The target is a bacterial DUF3791 domain-containing protein, or possibly one domain of it: MSESTQIIYMQTRLVRLMSEETGASIAAVATQFKEQGVFHYIKRMWDLFHIEGDQAVLEDIRQYLKSKGV

The starting binder is a nanobody (VHH) of 120 residues: QVQLQESGGGLVQAGGSLRLSCAASGSVRFITVAGWYRQAPGKQRELLASISAAGRTLYADSVKDRFTISRDNAKNTVYLQINSLKPEDTAVYYCNSDVVLSSGTTGDYWGQGTQVTVSS

Predicted structure:
């Protein structure tokens, strides 16, 4: 499986997990991730994120969003 | 316009230490992620260390006992402490950062590099 495909799987999984945690719809989370650059951030952080558990990655994304003022 | 500037390189004896800095200047709100890389002549650039928005770190096996990455968000600066230096550590050291601008948009930037030369 290519690295780009693995990144897409992680991006998709994290949208679902954030939706479950926050109660927001999948569409709302996906829109926020797109508008706030979260998909790009996941790709940029792939070297670290792919070896960590999903909860640690979600915590990092929450800090990223906080730094953007959301 | 955002710029990353590395500093702290130089000539050092084997066994010595240096602290490299990577300062983001311009309309910078926050550094989201940063990495330190090095490239010796004739070799491929290698990732040494990275630090996430939450401060989580990753190190290459070759350096994890000797190098420490850290950040100072108030100064928009990332550091690499490099200890127990060996002649094999001689290279140009680069920082790469994903930066949130004052506008709220995000950009990916490289510095120009700082030379580290370790004499035997």
């Amino acid at each position: 499986m290519s690295e780009s495909t693995q990144i897409i799987y992680m991006q998709t999984r994290l949208v679902r997990l954030m939706s479950e945690e926050t109660g927001a719809s999948i569409a709302a989370v996906a829109t926020q991730f797109k508008e706030q650059g979260v998909f790009h951030y996941i790709k940029r952080m792939w070297d670290l994120f792919h070896i960590e558990g999903d909860q640690a990655v979600l915590e990092d994304i929450r800090q990223y969003l906080k730094s953007k003022g959301v | 316009q955002v710029q990353l500037q590395e500093s702290g390189g130089g000539l050092v004896q084997a066994g010595g230490s240096l602290r490299l800095s990577c300062a983001a200047s311009g309309s910078v709100r926050f550094i989201t992620v940063a990495g330190w890389y090095r490239q010796a002549p004739g070799k491929q650039r290698e990732l040494l260390a990275s630090i996430s928005a939450a401060g989580r770190t990753l190190y290459a096996d070759s350096v994890k006992d000797r190098f420490t990455i850290s950040r100072d968000n108030a100064k928009n600066t990332v550091y690499l402490q490099i200890n127990s230096l060996k002649p094999e550590d001689t290279a140009v050291y680069y920082c790469n950062s994903d930066v949130v601008l004052s506008s709220g948009t995000t950009g990916d930037y490289w510095g120009q590099g700082t030379q580290v030369t370790v004499s035997s």

The site is mostly helical. It includes target residues H40, Y41, R44, M45, D47 and L48, the loop residue E52, and a later stretch with D60, Q63, Y64, S67 and K68. Numbering is sequential along each chain, with no antibody scheme applied.

All structures and binding effects here are model predictions, and experiments might show otherwise. Each design edits the binder and is compared with the baseline, the best design up to that point.

## Design 1

Binder R29 in CDR1 hydrogen-bonds to the backbone of target K68, and A54 in CDR2 packs against target D60 and Q63. R to G at position 29 with A to K at position 54: keep or toss?

Prediction: Toss; binding worsens. G29 holds no steady contact, while K54 extends its packing to target E59. The lost hydrogen bond may matter, but either edit could be responsible.

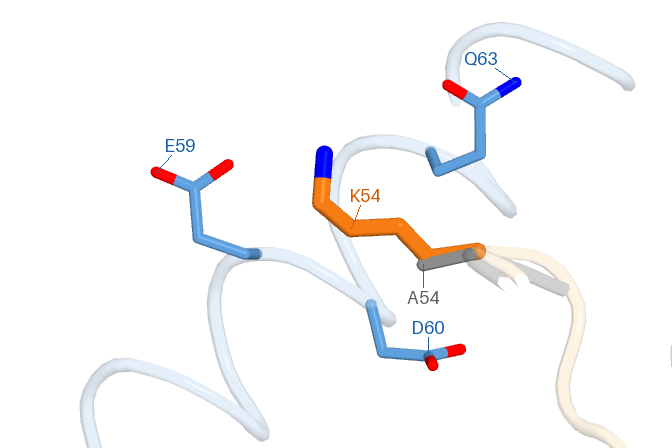
A to K at position 54 beside target E59, D60 and Q63, with the old side chain gray, the new one orange and target residues blue. In every panel, a dashed line is a polar contact in that particular model; some don't hold up in repeat predictions, and the text doesn't count them.

## Design 2

Binder D98 in CDR3 lies against target R44. Is predicted binding enhanced by D to N at position 98?

Prediction: Yes, enhanced. N98 only grazes target H40, R44 and Y64, but binder D108 gains a hydrogen bond to H40 and binder R56 a salt bridge to target D60. Removing a charge may help nearby D108 settle. This becomes the baseline.

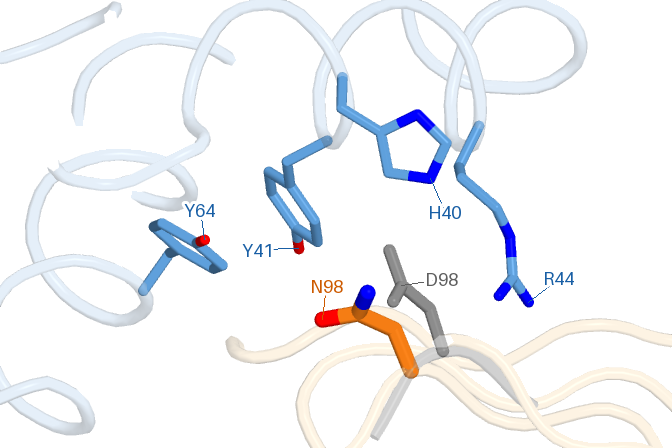
D to N at position 98, with target H40, Y41, R44 and Y64.

## Design 3

Binder T106 in CDR3 packs against target K68. Does T to I at position 106 make the modelled binder less effective?

Prediction: Yes, much less effective. I106 still meets K68, so the contacts do not explain the drop. Threonine's hydroxyl, which hydrogen-bonds to K68 in some models, may suit this polar spot.

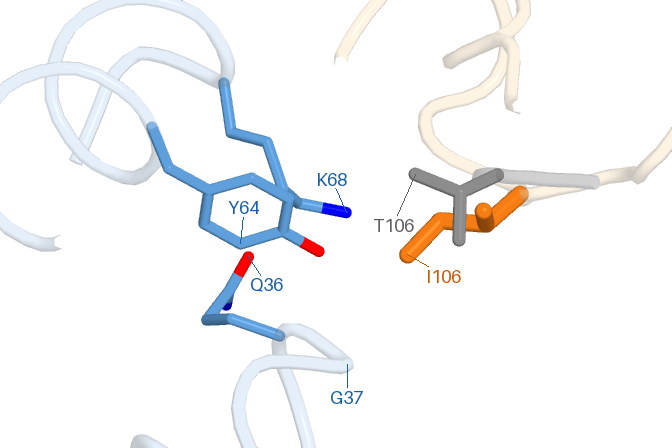
T to I at position 106, with target Q36, G37, Y64 and K68.

## Design 4

Binder D108 in CDR3 rests on and hydrogen-bonds to target H40, and forms a salt bridge with target R44. D to E at position 108: keep or toss?

Prediction: Toss; binding worsens. E108 leaves H40 and only brushes R44. The charge is the same, so the extra methylene probably carries the carboxylate out of position.

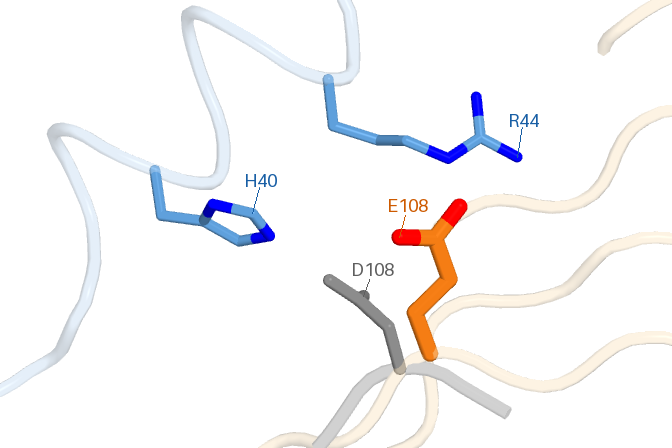
D to E at position 108, with target H40 and R44.

## Design 5

Binder V33 in CDR1 sits against target Y41, R44 and M45. Is predicted binding enhanced by V to T at position 33?

Prediction: No, essentially unaltered. T33 meets the same residues, probably because threonine has nearly valine's shape. The baseline stays.

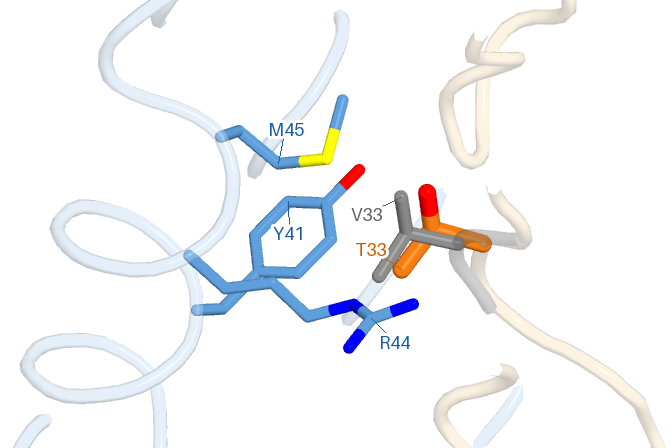
V to T at position 33, with target Y41, R44 and M45.

## Design 6

Binder V33 again starts against target Y41, R44 and M45. Does V to A at position 33 make the modelled binder less effective?

Prediction: No, more effective. A33 touches these residues only lightly, and the backbone of binder A53 gains a hydrogen bond to target D60. That bond also appears with threonine, so it cannot be the whole explanation. A smaller, unbranched side chain may relieve crowding. This becomes the baseline.

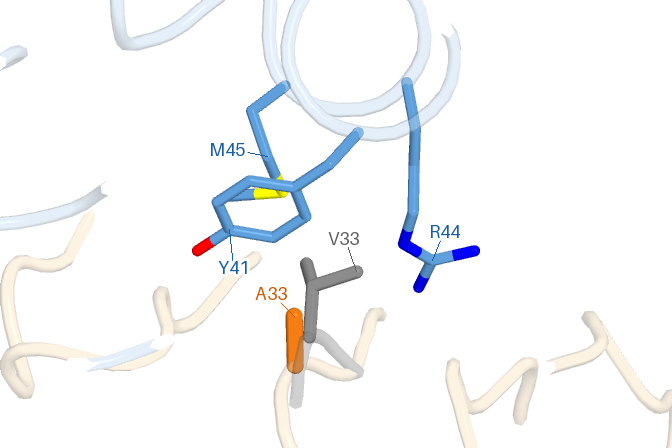
V to A at position 33, with target Y41, R44 and M45.

## Design 7

In CDR3, binder N96 makes backbone and side-chain hydrogen bonds with target R44, while D108 engages target H40 and R44. N to G at position 96 with D to I at position 108: keep or toss?

Prediction: Toss; binding worsens greatly. The model cannot place this binder with confidence. Removing both polar partners of R44 is a plausible cause, though their shares cannot be separated.

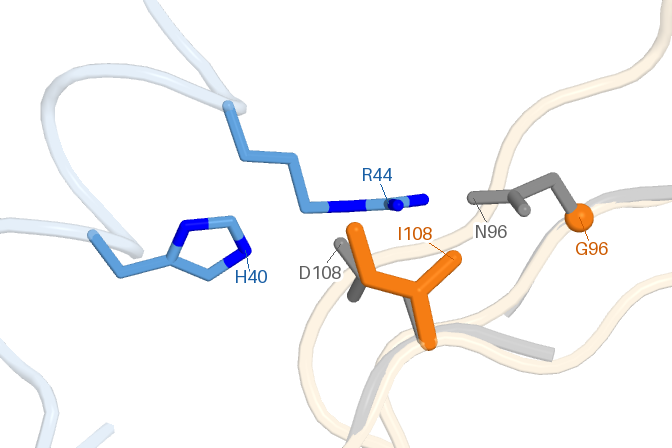
N to G at position 96 and D to I at position 108, laid onto the baseline's pose, with target H40 and R44.

## Design 8

Binder V100 in CDR3 packs against target K68. Is predicted binding enhanced by V to M at position 100?

Prediction: No, diminished. M100 keeps the K68 contact, but binder A53 loses its backbone hydrogen bond to target D60. The longer side chain may shift how the binder sits.

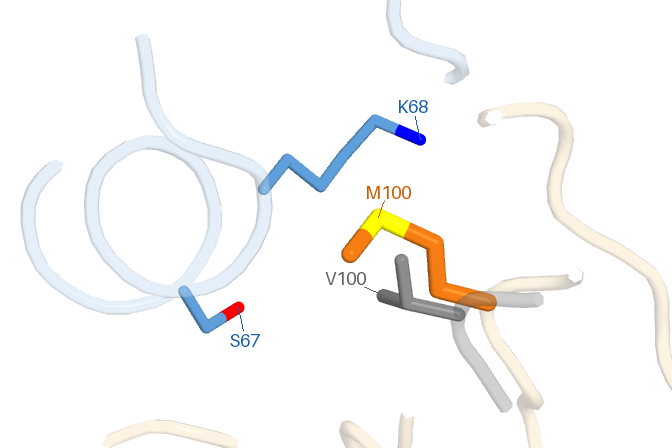
V to M at position 100, with target S67 and K68.

## Design 9

Binder R56 in CDR2 rests on the target's A56. Does R to K at position 56 make the modelled binder less effective?

Prediction: No; about equally effective. K56 packs against target L48 and forms a salt bridge with target E52. An exposed salt bridge may add little, since water competes for both charges. The baseline stays.

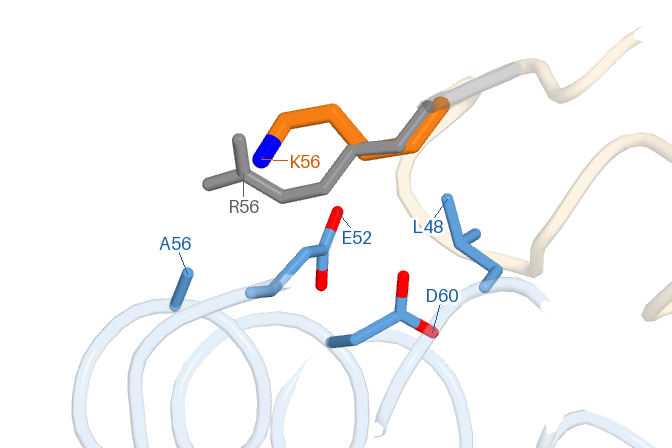
R to K at binder position 56, with target L48, E52, A56 and D60.

## Design 10

Binder R56 still leans on the target's A56. R to M at position 56: keep or toss?

Prediction: Either. Binding is largely unaffected, although M56 spreads across target L48, F49, E52, A56 and D60. This position appears not to need a positive charge, and broader packing brings no clear gain. The baseline stays.

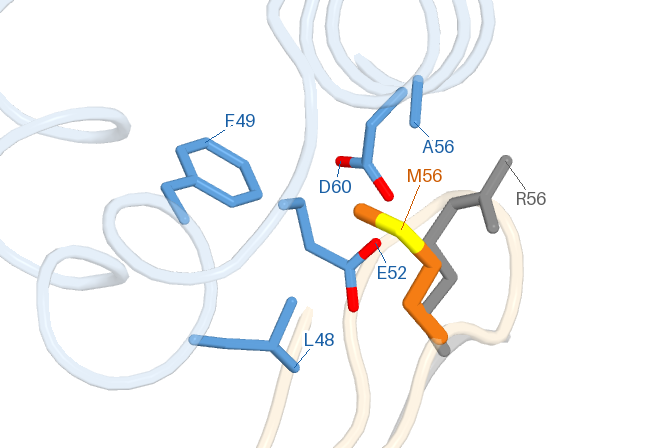
R to M at binder position 56, with target L48, F49, E52, A56 and D60.

## Design 11

Binder F30 in CDR1 lies against target S67. Is predicted binding enhanced by F to P at position 30?

Prediction: No, diminished. P30 has no lasting contact, and packing is lost between binder T32 and target Y64 and at binder N98 and T106. Proline restricts the backbone and may distort the loop.

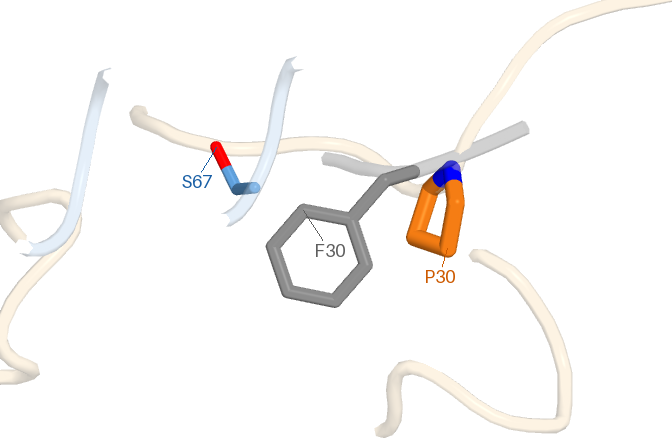
F to P at position 30, with target S67.

## Design 12

Binder S52 in CDR2 hydrogen-bonds to target D60. Does S to T at position 52 make the modelled binder less effective?

Prediction: Yes, much less effective. T52 keeps the bond and adds packing against target M45, L48 and D60. The added methyl may crowd a tight space, although the contacts alone do not show why the loss is so large.

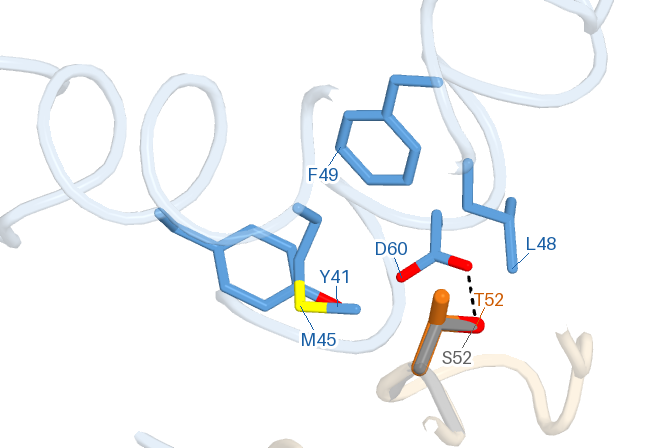
S to T at position 52, with target Y41, M45, L48, F49 and D60.

## Design 13

Binder F30 touches target S67, and binder R56 touches the target's A56. F to A at position 30 with R to N at position 56: keep or toss?

Prediction: Keep; binding improves. A30 only grazes S67, while N56 hydrogen-bonds to target E52. Neither edit can be credited alone. The aromatic ring seems dispensable, which suggests that proline's earlier cost comes from its backbone. Both edits enter the baseline.

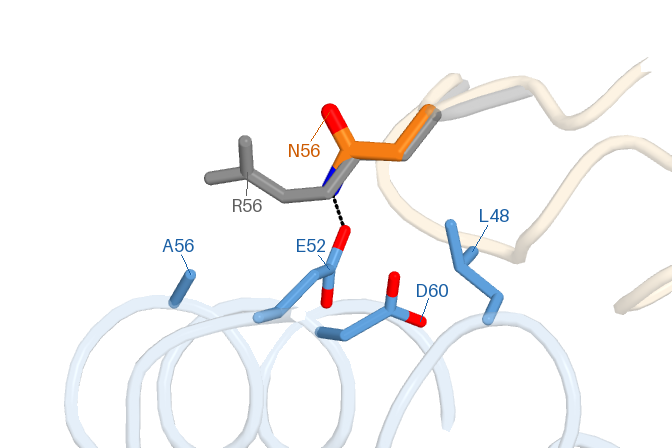
R to N at binder position 56, with target L48, E52, A56 and D60.

## Design 14

In CDR3, binder T105 brushes target K68, and D108 holds target H40 and R44. Is predicted binding enhanced by T to N at position 105 with D to E at position 108?

Prediction: No, greatly diminished. N105 remains at the fringe of K68, and E108 keeps no steady contact. Glutamate probably contributes, given design 4, but asparagine may add to the loss.

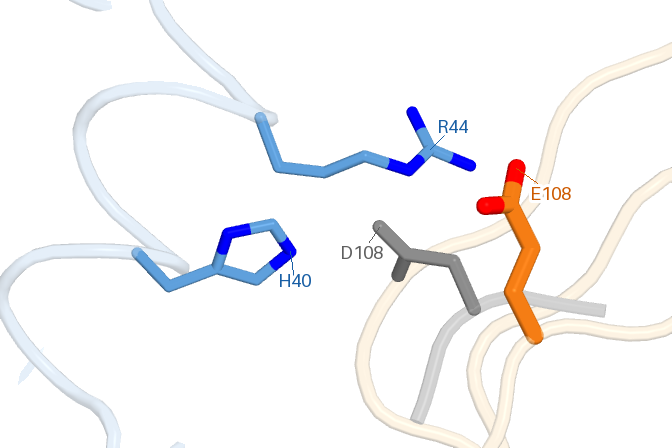
D to E at position 108, with target H40 and R44.

## Design 15

In CDR3, binder N98 packs against target R44, and the backbone of G104 hydrogen-bonds to target K68. Does N to D at position 98 with G to L at position 104 make the modelled binder less effective?

Prediction: Yes, less effective. D98 gains a salt bridge to R44, but binder D108 loses its hydrogen bond to target H40. L104 gives up the backbone bond and only skims target Q36 and K68. Either change could be costly.

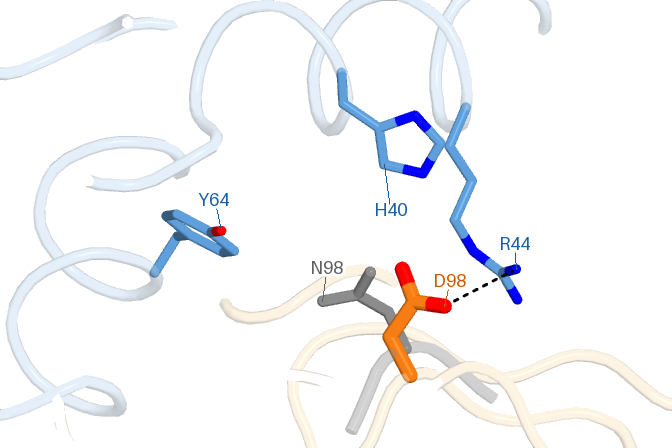
N to D at position 98, with target H40, R44 and Y64.

## Design 16

Binder N96 hydrogen-bonds to target R44 through backbone and side chain. N to Y at position 96: keep or toss?

Prediction: Toss; binding worsens. Y96 packs against and hydrogen-bonds to R44, but the backbone bond disappears, as does the salt bridge from binder D108. The bulky ring probably pulls R44 away from its usual partners.

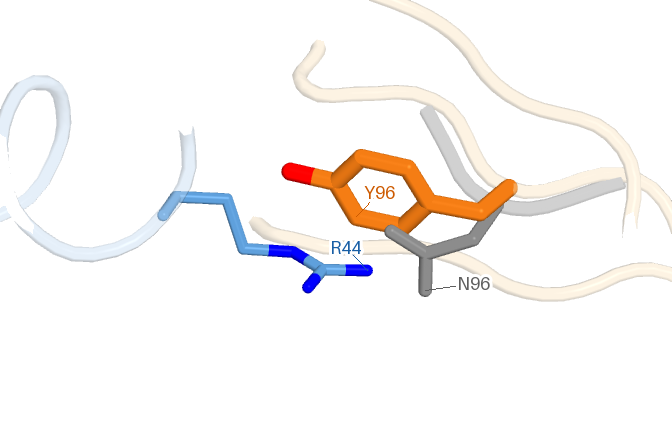
N to Y at position 96, with target R44.

## Design 17

Binder S97 in CDR3 makes only glancing contact with target R44. Is predicted binding enhanced by S to E at position 97?

Prediction: No, essentially unaltered. E97 is just as peripheral and forms no salt bridge, perhaps because it points away from R44. The baseline stays.

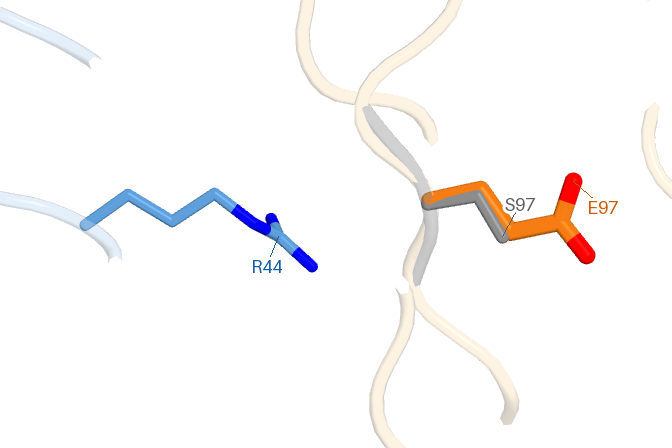
S to E at position 97, with target R44.

## Design 18

Binder N98 rests against target R44. Does N to D at position 98, on its own, make the modelled binder less effective?

Prediction: Yes, less effective. D98 forms a salt bridge with R44, yet binder D108 again loses its hydrogen bond to target H40. This mirrors design 2 and suggests that the aspartates compete around R44.

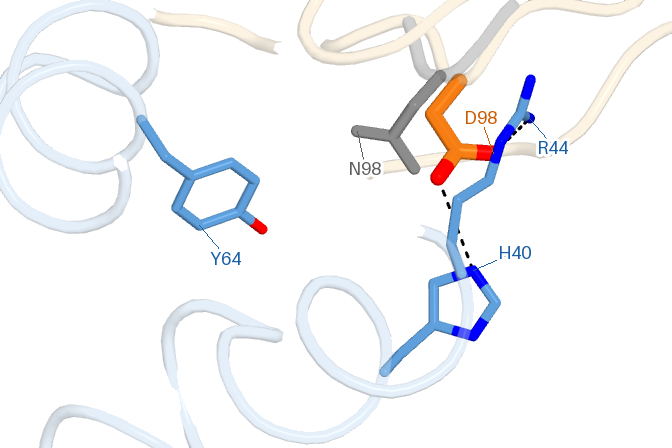
N to D at position 98, with target H40, R44 and Y64.

## Design 19

Binder D108 links target H40 and R44. D to N at position 108: keep or toss?

Prediction: Toss; binding worsens greatly. N108 leaves H40 and hardly reaches R44, and binder A53 and N96 lose backbone hydrogen bonds to target D60 and R44, respectively. Asparagine has nearly aspartate's shape, so the missing charge is the likely cause.

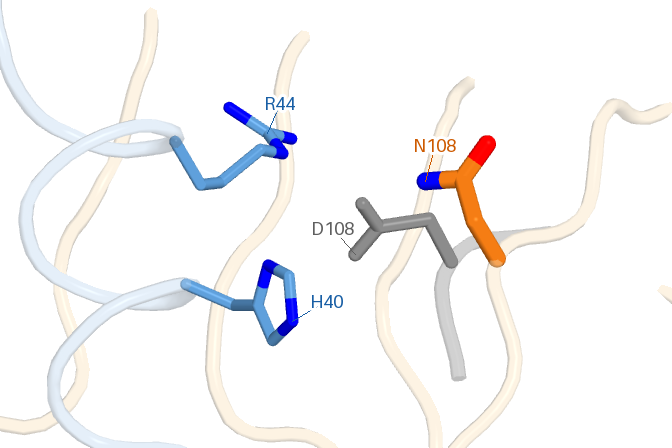
D to N at position 108, with target H40 and R44.

## The resulting binder

The best overall is design 13: QVQLQESGGGLVQAGGSLRLSCAASGSVRAITAAGWYRQAPGKQRELLASISAAGNTLYADSVKDRFTISRDNAKNTVYLQINSLKPEDTAVYYCNSNVVLSSGTTGDYWGQGTQVTVSS

It carries F to A at position 30, V to A at position 33, R to N at position 56 and D to N at position 98. Its predicted binding is far better than the start's, and its interface is modelled with confidence.

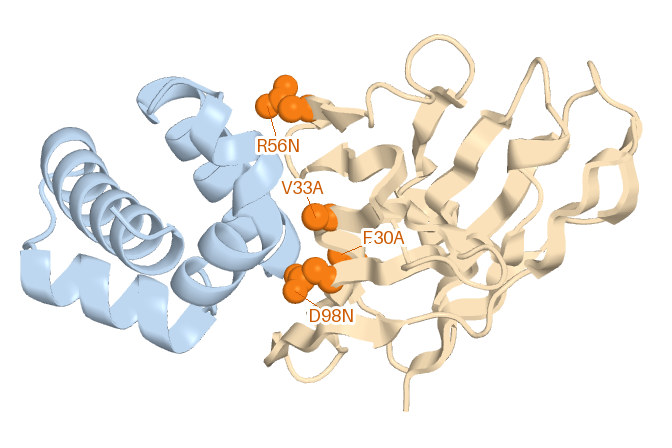
The final complex, with the target pale blue, the binder pale orange and side chains that differ from the start as orange spheres.

## What this target wants

The predictions favor a precise polar arrangement around target H40 and R44. Binder position 108 calls for aspartate, apparently for both its charge and its length, supported by compact, neutral asparagines at 96 and 98. A second acid at 98 or a ring at 96 is best avoided.

Near target Y41, M45 and D60, the predictions favor small side chains: alanine at binder position 33 and serine at 52, where even an added methyl is costly. Against target K68, they prefer threonine to isoleucine at binder position 106 and valine to methionine at 100. Binder R29 and G104 also hydrogen-bond to K68, though neither is tested alone.

Binder positions 56 and 97 tolerate the substitutions tried, and position 30 accepts alanine alongside N56 but fares worse with proline. Across this site, extra bulk or a new salt bridge is no guarantee of better predicted binding.